User: The target is a 3-keto-disaccharide hydrolase domain-containing protein from the PVC group.

Target sequence: MNALRRALVVAVVAACSAAWAEDKKAGWKCIMPGKDLDGWTTKTPEKFKMEDGCLVGWQEDGKGGDIFTTEEFDNFELRFTYKMKWPANSGVWFRTGYQFDILKWTKPKTFSGAFYYPGCPTTFAFVNLDESIENRDDWNEGQVYANGDKIIMWLNGRKMGEATVNKIAKGKVGVQVHGGAGFKGMKITIKSIEIRPLAKDEGPTEPKK

Starting minibinder: GELTEEEMEELAKENWDKIKKEFLGQRGLEEEDIETDEENYEDFLVEAENKLDIMAYVKLQEREREEEQ

A model of the two together, with the target as the first chain:
Amino acid sequence: MNALRRALVVAVVAACSAAWAEDKKAGWKCIMPGKDLDGWTTKTPEKFKMEDGCLVGWQEDGKGGDIFTTEEFDNFELRFTYKMKWPANSGVWFRTGYQFDILKWTKPKTFSGAFYYPGCPTTFAFVNLDESIENRDDWNEGQVYANGDKIIMWLNGRKMGEATVNKIAKGKVGVQVHGGAGFKGMKITIKSIEIRPLAKDEGPTEPKK
Amino acid sequence: GELTEEEMEELAKENWDKIKKEFLGQRGLEEEDIETDEENYEDFLVEAENKLDIMAYVKLQEREREEEQ
Repeated sequence: MNALRRALVVAVVAACSAAWAEDKKAGWKCIMPGKDLDGWTTKTPEKFKMEDGCLVGWQEDGKGGDIFTTEEFDNFELRFTYKMKWPANSGVWFRTGYQFDILKWTKPKTFSGAFYYPGCPTTFAFVNLDESIENRDDWNEGQVYANGDKIIMWLNGRKMGEATVNKIAKGKVGVQVHGGAGFKGMKITIKSIEIRPLAKDEGPTEPKK
Repeated sequence: GELTEEEMEELAKENWDKIKKEFLGQRGLEEEDIETDEENYEDFLVEAENKLDIMAYVKLQEREREEEQ
């Protein structure tokens, strides 16, 4: 291996290490459940488990359930990596009652990455009309910025939308397994969930990709 | 801390049609599909209960924010 090739390899390794160290320095914290779902609570423990370091939610009986952190969060960025078994309806709750929705819906039309909350006059504060953004049978990366009333969401590095919603200031992070006969056999697998607290005037960190 | 039974009933009455619209849109169904299919109707009721619980949480959060003003 000549000196130029060795220098290039060292530079690539150093760049990867610097990116990893920068994530830790930036204050991202893992909030995945412990082995027995420690740190999270659910009324439907039979619908969730930790498997190979992943949080898995599923249902076979048409009945749904949610799991939530015991801890609450107010202003933050949230990022998570997930994979679905379709047909399905799922989502990641933040501030308890806001949702990064993971679905295929027809009225109104949307794909995953829609911002849903119960009582929203338009059902979704914004939607995703581009089905190709989500990797249907592979890993996806979702990200949420929630600071004050401002909510911004991304799916796989693509901005889904931005909204101002003055309903909930603080709450839990959660994962939904949606009920319904049409979703029997659905599964969501979450490989990571990380959160970073924000200062009041801090802007969003654009996702990599 | 919680909404009374009367407050929950009022919340349900105010939001019933919207919850139904969301349920139908989510599944690509029409209103007739929940009127004529028992499984669809039961799924609708389960979803409605869950959504009303979240709406109740939002309403309590709004009340708490107002009381802190």

Expert: All structures here are computed, so every effect on binding is a prediction rather than a measurement.

User: What does F23L do? The binder's Phe23, in helix 1, has no consistent contact with the target.

Expert: The score is essentially unchanged, so the baseline stays. Leu23 grazes the target's His178. The binder's Glu47 gains hydrogen bonds to the backbone of target Gly64 and Gly179, while its Arg27 and Glu39 lose contacts, so the shifts may cancel.

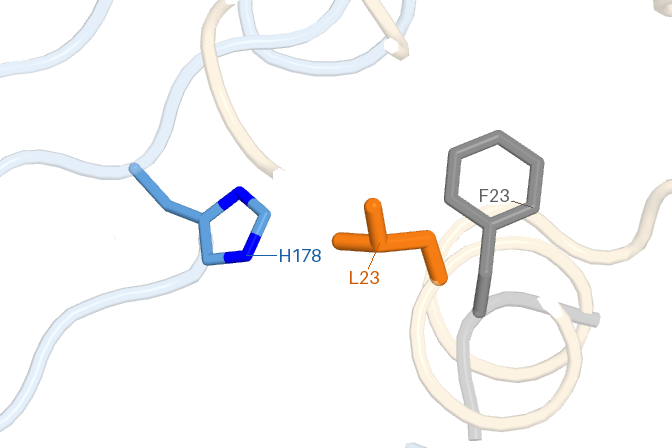
F23L near the target's His178, with the old side chain gray, the new one orange and target residues blue. Dashes in these pictures mark polar contacts in a single prediction; the discussion ignores those that don't recur across predictions.

User: And L29G? Leu29 lies in a binder loop and just brushes the target's Lys107.

Expert: It ties with the baseline and is not kept. Gly29 makes no lasting contact, and binder Arg27 loses its hydrogen bond to the target's Gly179 backbone. The leucine apparently contributes little.

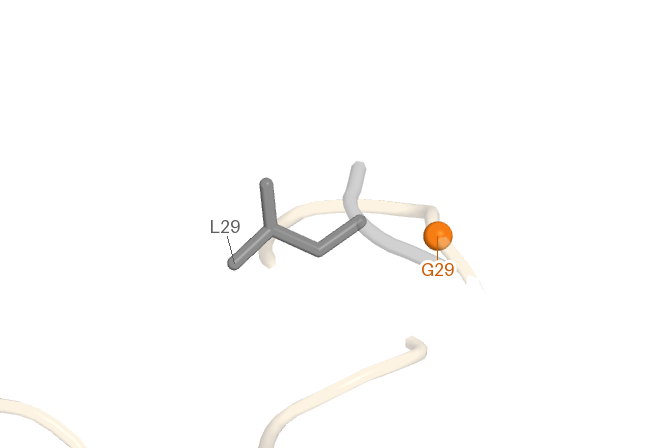
L29G, with no target residue close enough to draw.

User: Arg65, in binder helix 3, lightly touches the target's Lys167 and Ala169. What about R65F?

Expert: That is expected to hurt binding, and it is dropped. The variant has no reliable pose to inspect, but an aromatic ring may be poorly suited to this largely polar edge.

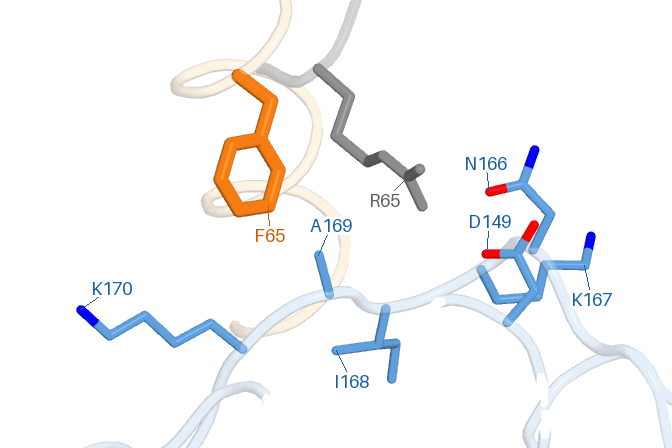
R65F near target residues including Lys167, Ala169 and Lys170.

User: The binder's Gln26, in helix 1, rests on target Trp105 and hydrogen-bonds to His178. How does Q26E fare?

Expert: About the same, so Gln26 stays. Glutamate keeps both contacts, probably because it has a similar shape and also accepts hydrogen bonds. Farther away, binder Val58 gains packing on target Thr96, and Gln61 a hydrogen bond to target Glu72.

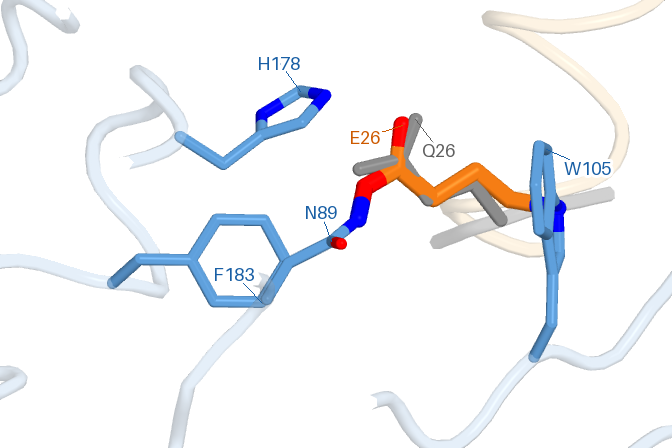
Q26E with the target's Asn89, Trp105, His178 and Phe183.

User: Glu22, on the same binder helix, packs against target Trp105 and hydrogen-bonds to Tyr116. What happens with E22M?

Expert: The variant is inferior by the score and is set aside. Its placement is uncertain, but methionine lacks the carboxylate that bonded to the tyrosine, which may explain the loss.

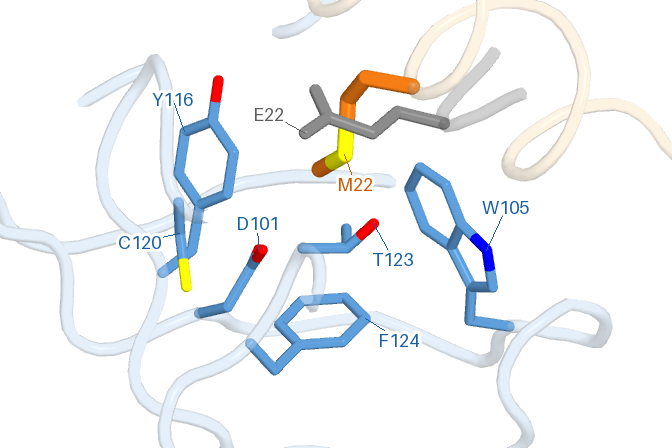
E22M near the target's Trp105, Tyr116 and Thr123.

User: Consider K18S/D43M/E47K. Binder Lys18, in helix 1, grazes target Gly119. In helix 3, Asp43 lies against target Gly180 and hydrogen-bonds to the Ala181 backbone, while Glu47 rests on His178.

Expert: Together they are expected to hurt badly, so none is kept. No dependable pose emerges. Removing two acids that face the target's His178 to Ala181 loop is a plausible cause, though no single change can be blamed.

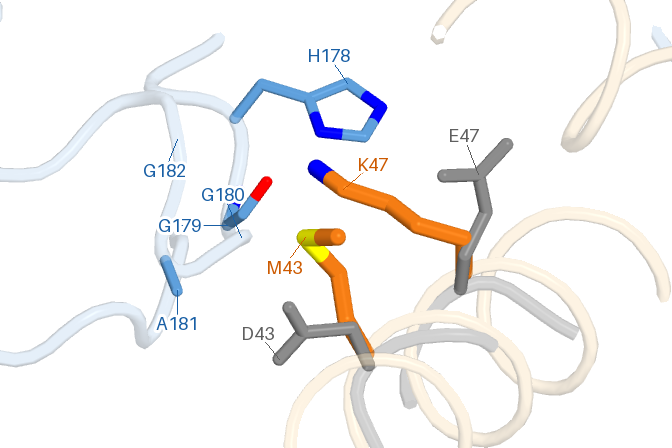
D43M and E47K laid onto the baseline's pose, beside target residues His178 to Gly182.

User: What about R27M? The binder's Arg27, in helix 1, hydrogen-bonds to the backbone of target Gly179.

Expert: The score hardly moves, and the baseline stands. Met27 packs against the target's Gly180 and Phe183, so nonpolar contact seems to make up for the missing hydrogen bond.

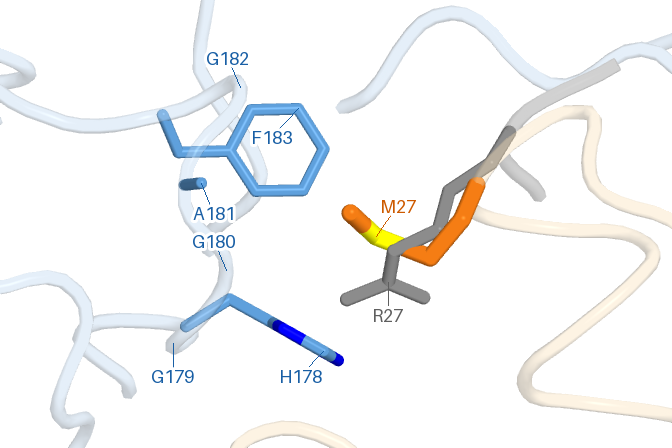
R27M beside the target's Gly179, Gly180 and Phe183.

User: How about F23V/E47K/E62T? Binder Phe23 has no stable contact, Glu47 leans on target His178, and Glu62, in helix 3, brushes target Lys167.

Expert: This variant is far inferior by the score and is discarded. It cannot be placed with confidence. It shares E47K with the previous triple change, which casts suspicion on that lysine without isolating it.

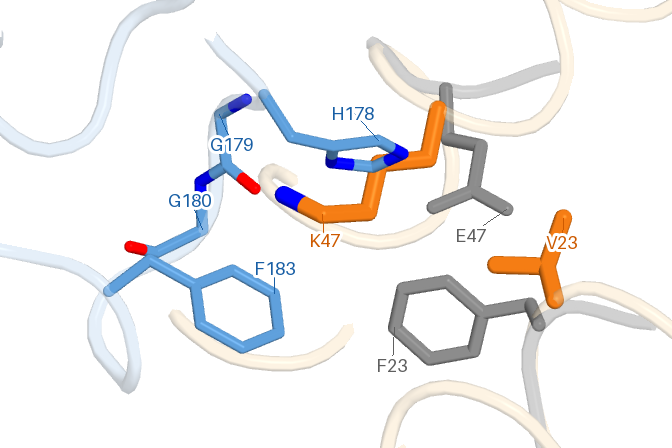
E47K and F23V laid onto the baseline's pose, near the target's His178, Gly179, Gly180 and Phe183.

User: What does E47R do alone, replacing the glutamate that packs on the target's His178?

Expert: It is expected to hurt, so Glu47 remains. Again the pose is unreliable. Both lysine variants also fared poorly, suggesting that a long, positive side chain is a bad partner for this histidine.

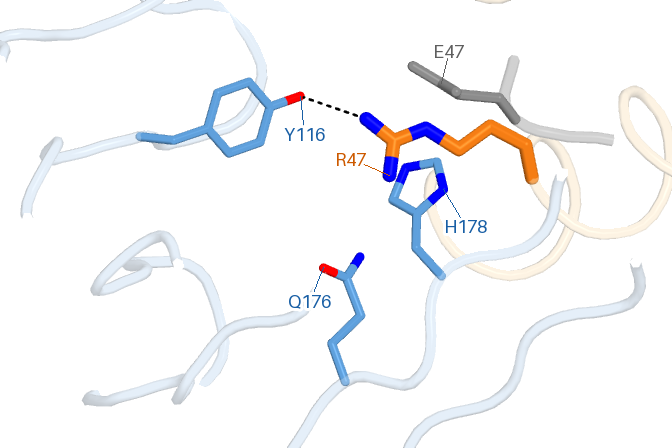
E47R with the target's Tyr116, Gln176 and His178.

User: Back at the binder's loop, where Leu29 skims target Lys107, what about L29I?

Expert: It makes no appreciable difference and is not adopted. Like glycine, isoleucine finds no regular contact, so this position appears tolerant.

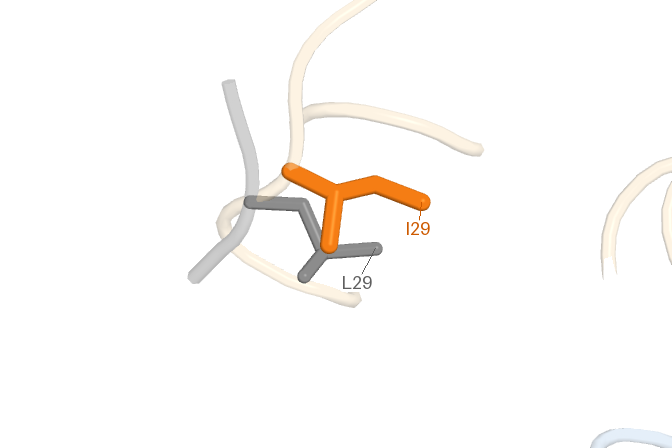
L29I, with no target residue within drawing range.

User: And E22K, where the binder's glutamate meets target Trp105 and Tyr116?

Expert: By the score it is inferior, and the baseline holds. There is no trustworthy pose, but lysine reverses the charge and cannot accept a hydrogen bond. As with methionine, losing the acid is a likely cause.

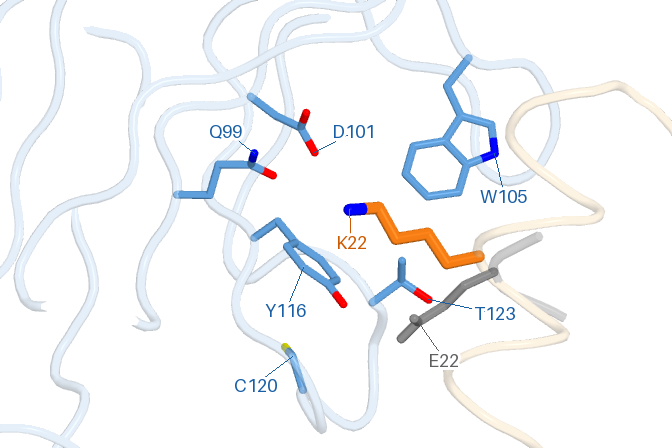
E22K near the target's Asp101, Trp105, Tyr116 and Thr123.

User: Asn50, in binder helix 3, makes no persistent target contact. What comes of N50S?

Expert: It is superior by the score and becomes the baseline. Ser50 lightly touches the target's Asp66, while binder Arg27 loses its bond to the target's Gly179 backbone. A smaller side chain may let the helix settle, but the contacts do not really explain the gain.

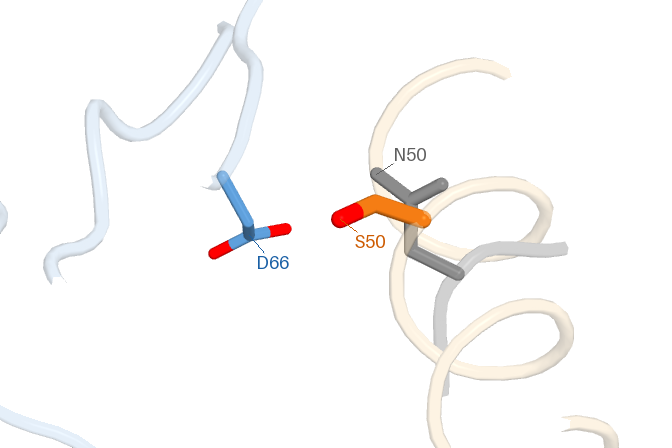
N50S beside the target's Asp66.

User: In this baseline, binder Glu22 both packs on and hydrogen-bonds to target Tyr116. What about E22F?

Expert: Phenylalanine is expected to hurt and is not retained. The pose is uncertain. Despite the target's nearby aromatic rings, this site seems to prefer an acid to a hydrophobic or positive side chain.

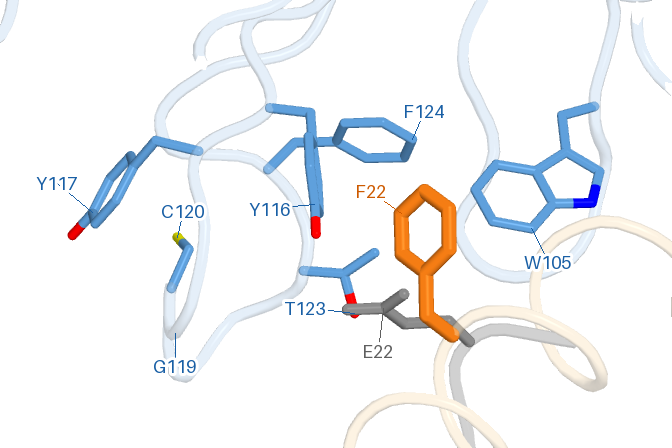
E22F near the target's Trp105, Tyr116, Tyr117 and Phe124.

User: Take K18M/D53E/I54T. Binder Lys18 now packs on target Gly119. In helix 3, Asp53 grazes target Lys43, and Ile54 sits against Phe68 and Trp93.

Expert: The combination is inferior by the score, so the baseline is unchanged. No convincing pose results. A smaller, polar threonine would probably cover that aromatic patch less well, although the other changes could contribute.

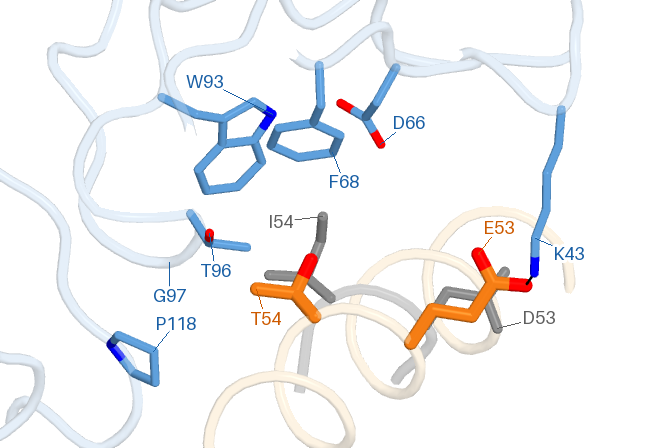
I54T and D53E near the target's Lys43, Phe68, Trp93 and Pro118.

User: What about E22D/E47D/Q61E? Binder Glu22 bonds to target Tyr116, and Glu47 packs on His178. Gln61, in helix 3, lightly touches the target's Glu72, Thr96, Lys170 and Gly171.

Expert: This is expected to help greatly, and all three changes enter the baseline. Asp22 packs on the target's Trp105 and Thr123 and hydrogen-bonds to Thr123. Asp47 adds a hydrogen bond to His178. Glu61 packs on Thr96 and Lys172, hydrogen-bonding to the first and forming a salt bridge with the second, though it lies near the like-charged Glu72.

The binder's Lys18 also gains packing on target Pro121 and hydrogen bonds to Thr123 and the Cys120 backbone, while its Lys51 loses a bond to Tyr116. The shorter acids may permit a closer fit while preserving charge, but the credit cannot be divided.

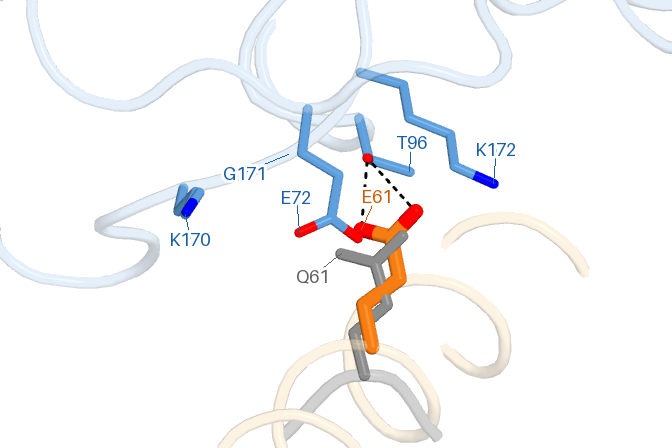
Q61E with the target's Glu72, Thr96, Lys170, Gly171 and Lys172.

User: Binder Arg27 now only skims the target's Thr106, His178, Gly179, Gly180 and Phe183. What does R27Y do?

Expert: The variant is superior by the score and is carried forward. Tyr27 packs on target Phe183, and binder Gln26 gains backbone hydrogen bonds to Thr106. Binder Glu30 loses its salt bridge to target Lys107, and Asp47 its packing on His178. Methionine also reached Phe183, on an earlier baseline and without a gain, so a rigid aromatic ring may be the better fit.

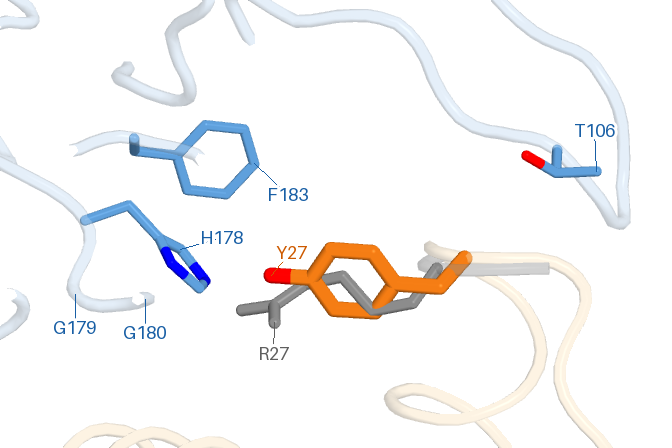
R27Y with the target's Thr106, His178, Gly179, Gly180 and Phe183.

User: Which design is best overall?

Expert: The one carrying E22D/R27Y/E47D/N50S/Q61E. It is far superior to the start by the score, and its interface is predicted with confidence.

Final sequence: GELTEEEMEELAKENWDKIKKDFLGQYGLEEEDIETDEENYEDFLVDAESKLDIMAYVKLEEREREEEQ

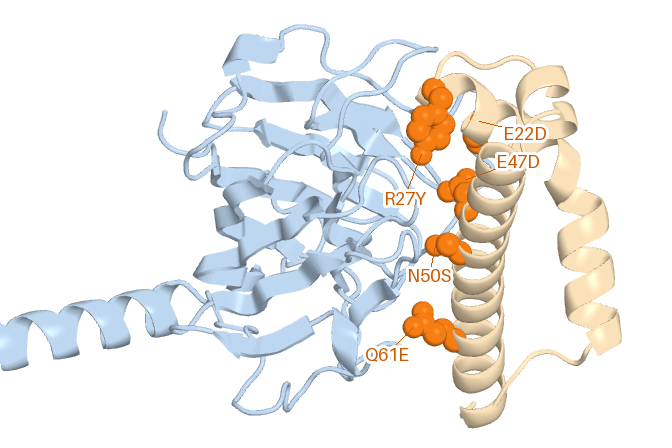
The final complex, with the target pale blue, the binder pale orange and the changed side chains as orange spheres.

User: What does this target want from a binder?

Expert: On binder helix 1, the predictions favor a short acid at 22, bonding to target Thr123, and an aromatic ring at 27, against Phe183. Lys18 engages the target's Gly119 to Thr123 loop. Gln26 rests on Trp105, and the backbone at 25 and 26 pairs with target Lys107 and Thr106.

On helix 3, they favor acids at 43 and 47, facing the target's Ala181 backbone and His178, and a small serine at 50. Binder Ile54, Met55, Tyr57 and Val58 supply hydrophobic packing across target Phe68, Trp93, Thr96, Pro118 and Ile168. Complementary charges finish the interface, with binder Glu61 meeting target Lys172 and binder Arg65 meeting target Glu72. The acids at 22, 47 and 61 are supported as a set, and positions 23 and 29 look more tolerant.

The predictions argue against hydrophobic or positive side chains at 22, positive ones at 47, phenylalanine at 65 and, less certainly, a small polar residue at 54.